The target is a bacterial Ig-like domain-containing protein from unclassified Gemmatimonadota.

Target sequence: MRLQSLWLVACLAATAGCPEGARIVRAGADTGGGSSAGGPATRLAFIVTPSTASAGVTIDPAVQVAAQDSAGVTDTVFTGTVTIGLGSHPDGATLTGTLTVTAVRGVATFSDLRIDRAGSGYTFTASAISLIGATSTSFTVQ

Starting minibinder sequence: NSMFEETIKYWSKRLKDYPELMEERYEFMKEKFKEYYKKNGNKEEYLEALADLYKLLKEYKESQ

This is the structural model for those sequences.
Amino acid sequence: MRLQSLWLVACLAATAGCPEGARIVRAGADTGGGSSAGGPATRLAFIVTPSTASAGVTIDPAVQVAAQDSAGVTDTVFTGTVTIGLGSHPDGATLTGTLTVTAVRGVATFSDLRIDRAGSGYTFTASAISLIGATSTSFTVQ
Amino acid sequence: NSMFEETIKYWSKRLKDYPELMEERYEFMKEKFKEYYKKNGNKEEYLEALADLYKLLKEYKESQ
């Protein structure tokens, strides 16, 4: 006999109109949609970068780089080492601070960075040994 | 612990749930380990990392 429990399951399946097929759930989901579980990290992405910074002043808020899977979901298991550097920058500019940090729950946080020279068109680069690196959007140091 | 060793430990743990990614990740990590070695120059560390990486792939294939 198919039970009241079957009705609940069908209801859940139908609720998302339904859900199973439906949707994103098919991307490896055998239990239903709405799962936020990501796969193993394949790349880095900047999730916090400045729009502007001031020369000689610690960059705030802290720059953050996430280790993400191919779908852009942060892999909260990742605890590897991430290194930040300058990408595009004026000649003679120096990035200082703690440039190599260990990710916590998939996010590397750089809280003491400084750039010593004003200019425009700055970018950061981030790298980790087994991930595809990233370049930030551009920003200005005043 | 070297950055190679920690990287391999992470992947060893992570890829148990994603075995279909093992061969692609092996080739990718092999290339990245070479790039890192060229910049940092520690040959002994690099050769050990390659051996550990290959061991990870072998363990995966034996579990298939």

All structures and binding outcomes described here are computational predictions, and none comes from an experiment.

## Mutant 1

The first mutant combines T7S, Y18L, F33L and Y36L, which are predicted to impair binding relative to the starting design. Binder position 7, in helix 1, loses a methyl group, while leucine replaces aromatic rings at position 18 in the following loop and at positions 33 and 36 in helix 2. Neither design can be placed reliably on the target, so contacts cannot explain the difference. The starting design remains the reference, the best design so far, on which the next mutant is built.

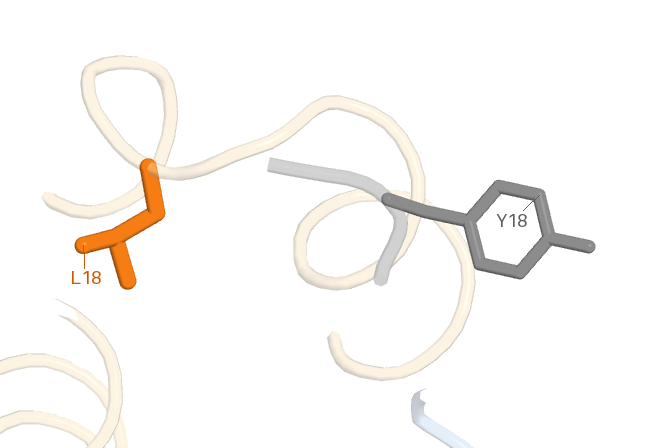
Y18L, with the old binder laid onto the new pose, the old side chain gray and the new one orange; target residues are blue in close-ups, but none is near enough to appear here. These views use one predicted model apiece and draw its polar contacts as dashes; a bond that most other predictions lack is treated as absent in the text.

## Mutant 2

In simulations of the complex, the mutant with M3P, T7A, L21M and L56M is predicted to bind more favorably than the reference. The binder now takes up a definite position. In its helix 1, Pro3 rests against target Ile129, and Ala7 grazes target Ile129 and Ser130. In helix 2, Met21 meets target Pro40, a nonpolar ring that suits a flexible hydrophobic side chain. Met56, in helix 3, makes no lasting contact with the target. The gain cannot be assigned to any one mutation, and all four pass into the new reference.

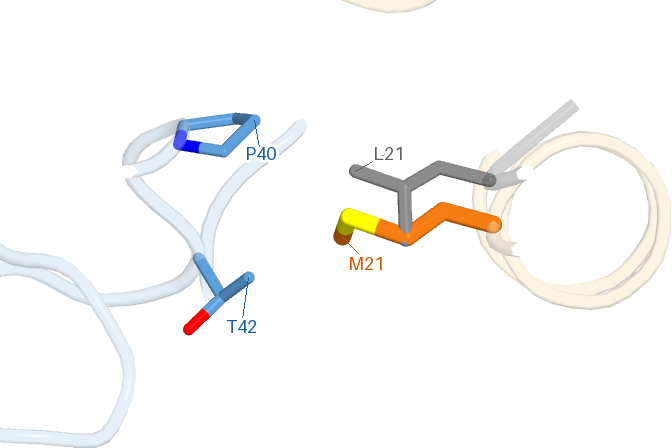
L21M beside target Pro40 and Thr42.

## Mutant 3

The mutant with E6G and M21E is predicted to behave as a severely compromised binder. In the reference, binder Glu6 in helix 1 hydrogen-bonds to target Thr81, including its backbone. Glycine has no side chain to do this and tends to destabilize helices. Glutamate at binder position 21 puts a charge where methionine lay against target Pro40. Either could explain why the mutant has no well-defined placement, and neither is kept.

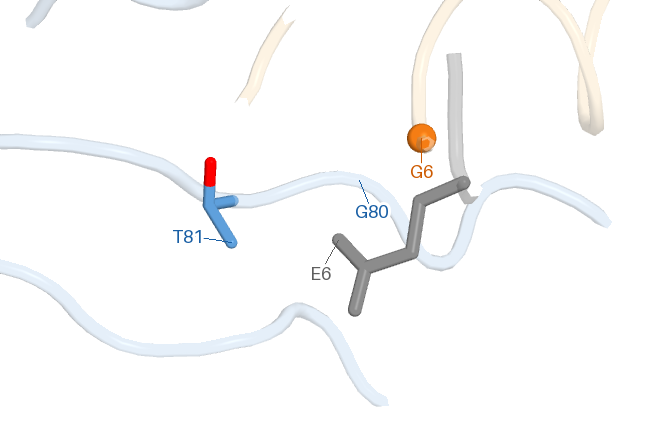
E6G beside target Gly80 and Thr81.

## Mutant 4

Modeled next are Y10I, Y18L, F28S and F33Y, which together appear to impair binding greatly. Each alters an aromatic residue at the interface. Binder Tyr10, in helix 1, hydrogen-bonds to target Asp75 and the Ala41 backbone while lying against target Asp75, Val77 and Phe78. Binder Tyr18 covers target Gly39 and Pro40. From helix 2, Phe28 contacts target Ser130, Leu131 and Ile132, and Phe33 contacts target Ile129.

The mutant removes three rings, makes the fourth more polar, and no longer docks reliably. Lost packing is a likely cause, though the individual effects cannot be separated. The reference stands.

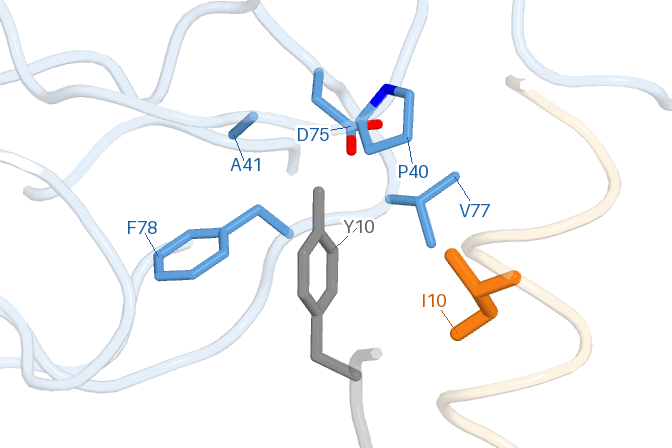
Y10I, laid onto the earlier design's pose, with target Pro40, Ala41, Asp75, Val77 and Phe78.

## Mutant 5

In simulations, the mutant carrying P3M, M21L, F33M and Y36K is computed to bind far less favorably than the reference. Binder Pro3, Phe33 and Tyr36 all gather around target Ile129, so three mutations disturb the same hydrophobic cluster, and Y36K adds a charge to it. M21L restores the starting residue opposite target Pro40. No dependable complex emerges, plausibly because the rings around target Ile129 are hard to replace. The mutations are dropped.

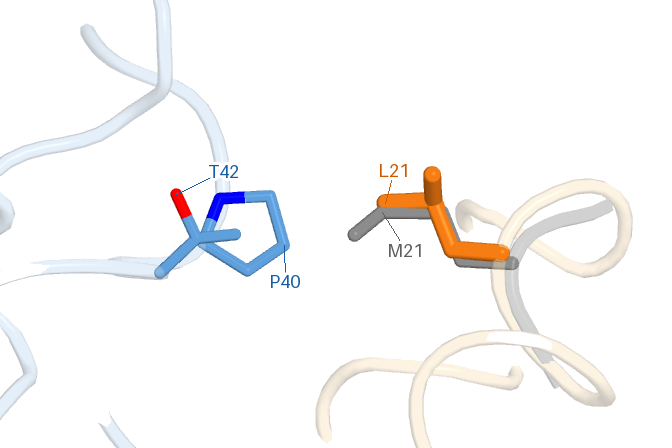
M21L, laid onto the earlier design's pose, with target Pro40 and Thr42.

## Mutant 6

With Y10M and M21L, the design is predicted to be a weaker binder than the reference. Methionine keeps binder position 10 hydrophobic but lacks the hydroxyl suited to bonding with target Ala41 and Asp75. Leucine is shorter and more branched than methionine and may fit target Pro40 less well. The mutant's position on the target is uncertain, so both explanations are inferences. The reference is unchanged.

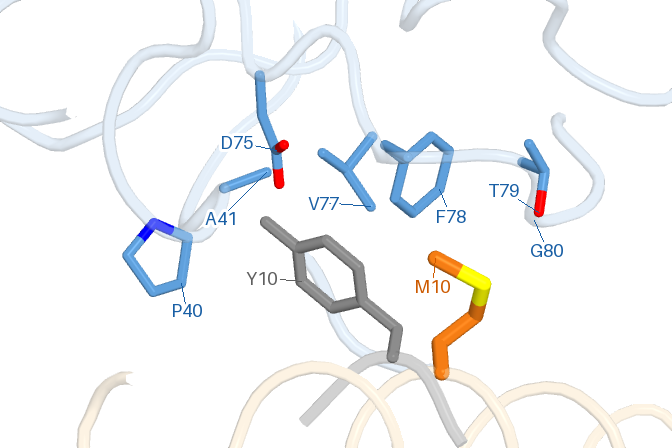
Y10M among target residues including Ala41, Asp75, Val77 and Phe78.

## Mutant 7

Modeled here is P3F with A7V, and the pair appears to impair binding. Both enlarge helix 1 side chains that face target Ile129. Binder Ala7 only brushes that residue and target Ser130, but a light contact need not mean there is room to spare. Valine also favors helices less than alanine does. Crowding may be why no clear binding arrangement is found, and neither mutation is retained.

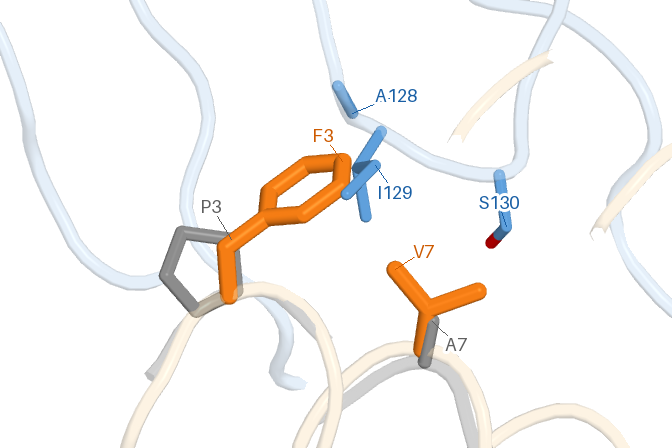
P3F and A7V, laid onto the earlier design's pose, with target Ala128, Ile129 and Ser130.

## Mutant 8

The mutant with F4Y, Y10F, K13L and R25K is predicted to bind much less favorably than the reference. Before mutation, binder Phe4 touches target Ile129, binder Lys13 lies against target Val77, and Arg25 in helix 2 hydrogen-bonds to the backbone of target Ser130. Afterward the complex is poorly defined.

Even conservative swaps change the chemistry: F4Y adds a hydroxyl at a nonpolar contact, while Y10F removes one from a site that offers hydrogen bonds. Either may contribute, as may the other two mutations. None is kept.

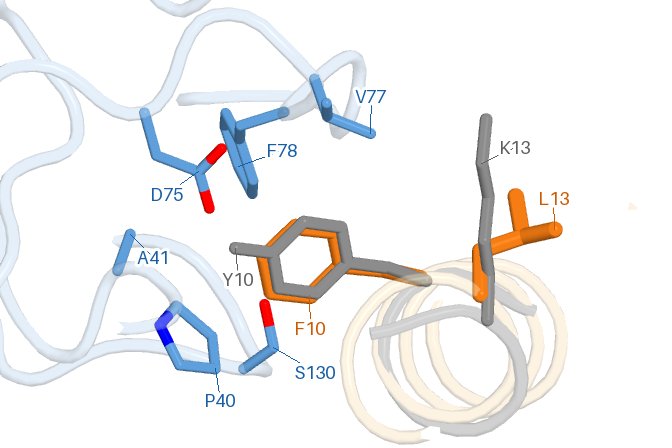
Y10F and K13L with target Pro40, Ala41, Asp75, Val77, Phe78 and Ser130.

## Mutant 9

The mutant with E5R and D52S is predicted to behave as a greatly improved binder. Neither position 5 in helix 1 nor position 52 in helix 3 holds a steady contact with the target, before or after. Elsewhere, binder Met29 gains a contact with target Ser130, but direct contacts at the mutated sites do not explain the result. Removing two negative charges and adding a positive one might alter the binder's overall electrostatics or how its helices settle together. Both mutations enter the new reference.

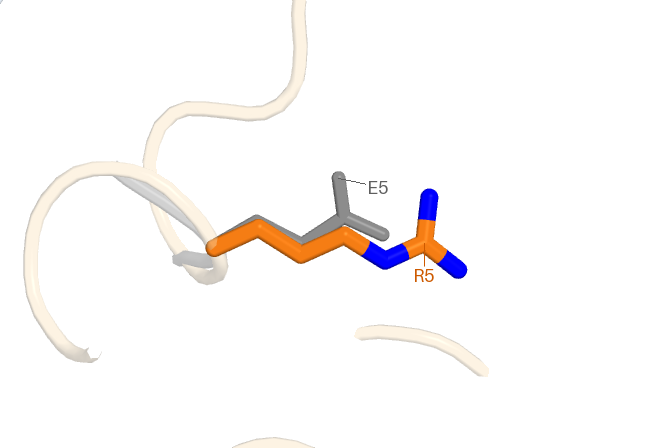
E5R, with no target residue close enough to be drawn.

## Mutant 10

What is modeled in this case is P3I with R14F, and it appears to weaken binding sharply. Binder Arg14, in helix 1, forms a salt bridge with target Asp75, hydrogen-bonds to the backbone of target Gly38 and Gly39, and lies along target Pro40 and Val77. Phenylalanine offers packing surface, but its ring has neither charge nor hydrogen-bond donors. That could well explain the loss of a reliable complex, although replacing binder Pro3 beside target Ile129 may also matter. The reference stays.

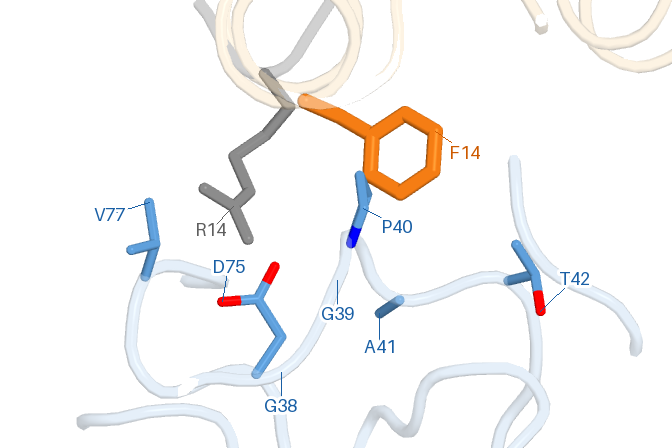
R14F, laid onto the earlier design's pose, with target residues including Gly38, Gly39, Pro40, Asp75 and Val77.

## Mutant 11

In simulations of the complex, the mutant with K13M and M29L is predicted to bind more favorably than the reference. Both positions keep their partners: Met13 in helix 1 touches target Val77, and Leu29 in helix 2 touches target Ser130. Methionine offers a long side chain without lysine's charge, which may suit the nonpolar valine.

Neighboring contacts also shift. Binder Lys32 now lies against target Ile129 and hydrogen-bonds to the backbone of target Leu131. Meanwhile binder Tyr10 loses touch with target Val77, and target Ser130 loses its hydrogen bond from binder Arg25 and its contact with binder Phe28. Which mutation drives this exchange is unknown, and both are carried into the new reference.

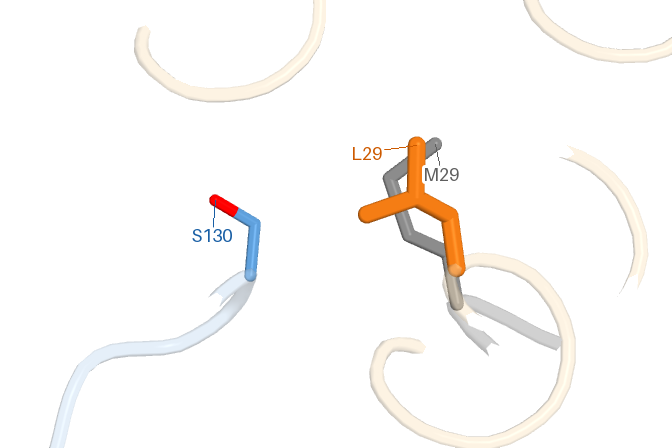
M29L beside target Ser130.

## Mutant 12

With A7L and F28M, the design is expected to be a much poorer binder than the reference. Leucine adds bulk where binder Ala7 just reaches target Ile129 and Ser130. Methionine replaces the flat, rigid ring of binder Phe28 against target Leu131 and Ile132. The mutant finds no settled position, which is consistent with crowding at one site, looser packing at the other, or both. It is set aside.

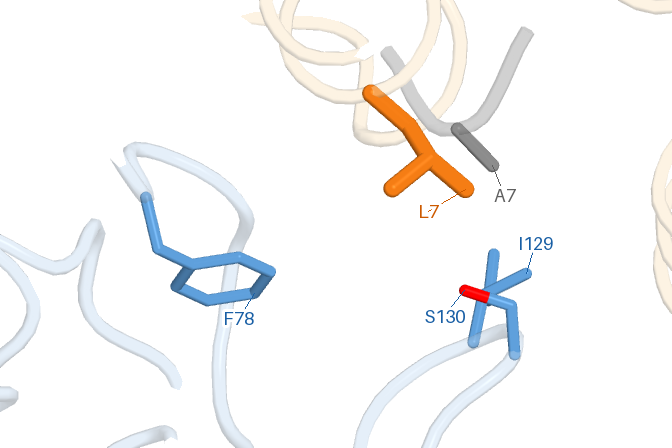
A7L with target Phe78, Ile129 and Ser130.

## Mutant 13

Modeled in this case is M21L with Y36F, and the pair appears to impair binding. Binder Leu21 still touches target Pro40, and binder Phe36 still touches target Ile129, but binder Trp11 loses its contact with target Ala41. The branched leucine may shift the packing near that target loop, or the missing tyrosine hydroxyl may matter. Keeping the same partners evidently does not guarantee an equally good fit. The reference retains Met21 and Tyr36.

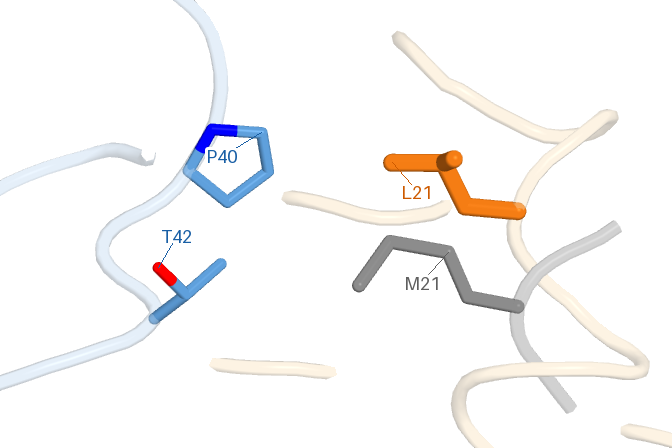
M21L beside target Pro40 and Thr42.

## Mutant 14

In simulations, the mutant with E6W and A7S is computed to bind far less favorably than the reference. In the current reference, binder Glu6 only skims target Gly80 and Thr81, whereas Trp6 spreads over target Phe78, Thr79 and Gly80. Binder Ser7 keeps alanine's faint contact with target Ile129 and Ser130.

The losses lie elsewhere. Binder Tyr10 stops packing against target Asp75, and binder Lys32 loses both target Ile129 and its hydrogen bond to the target Leu131 backbone. The large indole or the polar serine may nudge the binder out of register, so new local contact can come at a wider cost. Neither mutation is adopted.

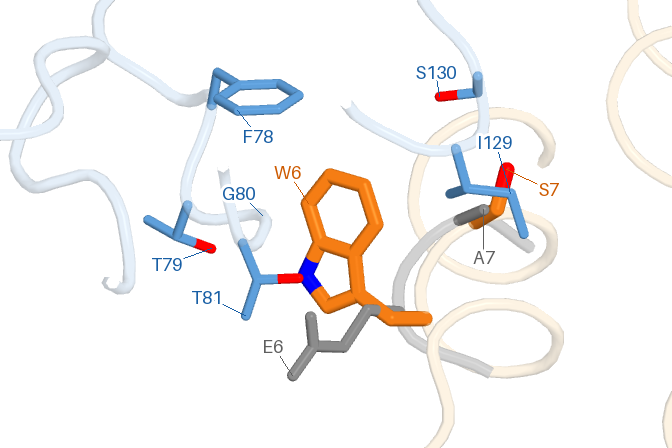
E6W and A7S with target Phe78, Thr79, Gly80, Thr81, Ile129 and Ser130.

## Mutant 15

The mutant with Y18L and L29M is predicted to behave as a badly compromised binder. In the reference, binder Tyr18 hydrogen-bonds to the backbone of target Gly38 and covers target Gly39 and Pro40. Leucine has neither the hydroxyl nor the flat face for this job, and the mutant cannot be placed with confidence. Because binder Met29 sat against target Ser130 in an earlier reference, Y18L is the likelier cause, although it is not tested alone. The reference holds.

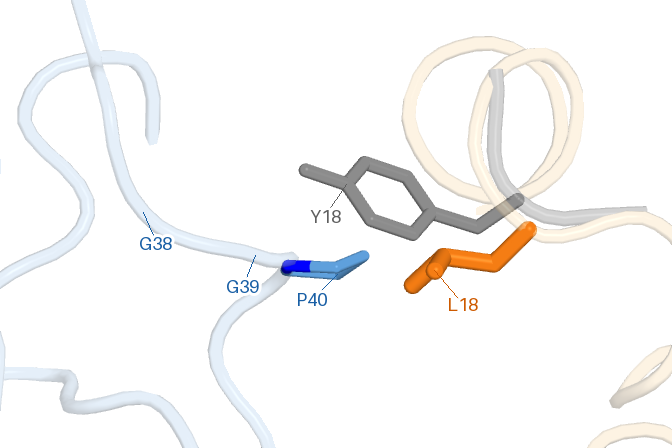
Y18L, laid onto the earlier design's pose, with target Gly38, Gly39 and Pro40.

## Mutant 16

Modeled together, A7V, Y10R, F28Y and K32R appear to impair binding severely. Arginine at binder position 10 could in principle pair with target Asp75, but it gives up the ring that meets target Phe78. F28Y brings a hydroxyl toward nonpolar target Leu131 and Ile132, while A7V and K32R add bulk near target Ile129. With no trustworthy complex to inspect, these possible causes cannot be told apart. All four mutations are discarded.

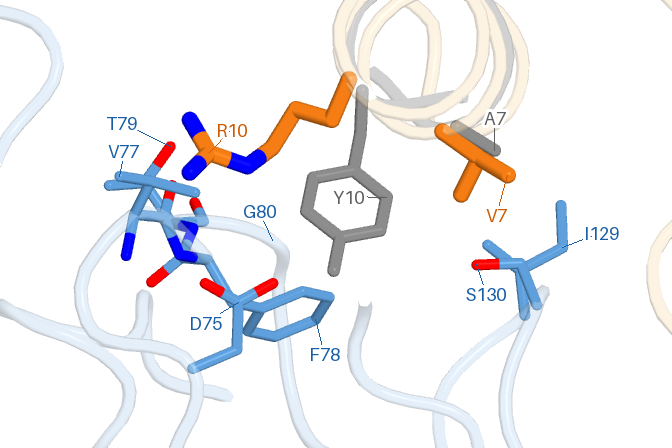
Y10R and A7V, laid onto the earlier design's pose, with target residues including Asp75, Val77, Phe78, Ile129 and Ser130.

## Mutant 17

The mutant with Y10E and K32Y is expected to bind much less favorably than the reference. Glutamate removes the ring at binder position 10 and would place a negative charge near target Asp75, where repulsion is likely. Tyrosine at binder position 32 may be too rigid to copy lysine, which both lies along target Ile129 and reaches the target Leu131 backbone. The binder again lacks a definite placement, and the reference is kept.

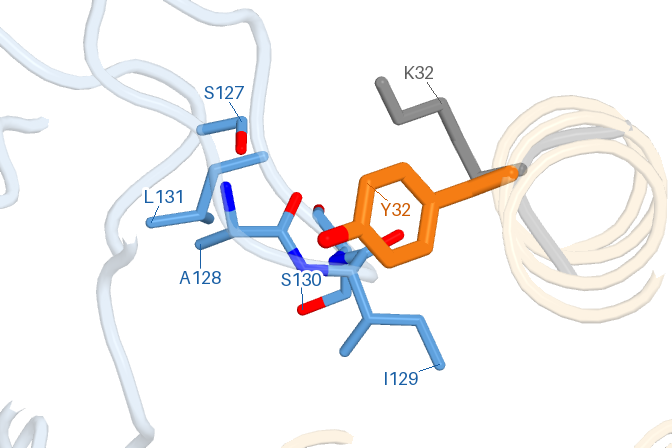
K32Y, laid onto the earlier design's pose, with target Ser127, Ala128, Ile129, Ser130 and Leu131.

## The resulting design

The best design overall is mutant 11, which carries M3P, E5R, T7A, K13M, L21M, M29L, D52S and L56M. It is predicted to bind far better than the starting design, with a confidently modeled interface.

Final sequence: NSPFREAIKYWSMRLKDYPEMMEERYEFLKEKFKEYYKKNGNKEEYLEALASLYKMLKEYKESQ

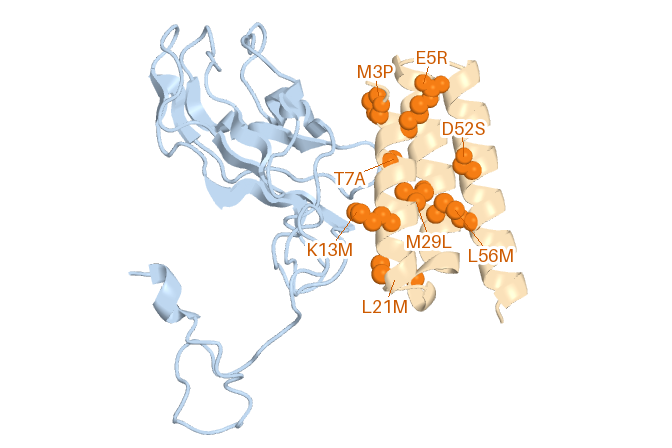
The whole final complex, with the target pale blue, the binder pale orange and side chains that differ from the start as orange spheres.

## What the target wants

The predictions favor a binder whose first two helices and connecting loop grip the target's loops. Around target Ile129, they favor a hydrophobic cluster of binder Pro3, Phe4, Phe33 and Tyr36, joined by Lys32, which also bonds to the target backbone. Nearby, binder Phe28 supplies a nonpolar ring for target Leu131 and Ile132, and binder Leu29 meets target Ser130.

At target Gly38 to Ala41 and Asp75, they favor side chains that both pack and hydrogen-bond: binder Tyr10, Tyr18 and the positively charged Arg14. Binder Trp11 links the two regions, lying on target Pro40 and Ala41 while bonding to target Ser130. Flexible, nonpolar methionines at binder positions 13 and 21 suit target Val77 and Pro40. Away from the interface, binder Arg5 and Ser52 are favored as a pair over the original acidic residues.

The predictions disfavor mutants that enlarge binder Ala7, replace Pro3, Arg14 or the interface aromatics, or put a negative charge at binder position 10 or 21. Since every mutant changes several residues at once, these preferences for single positions remain inferences.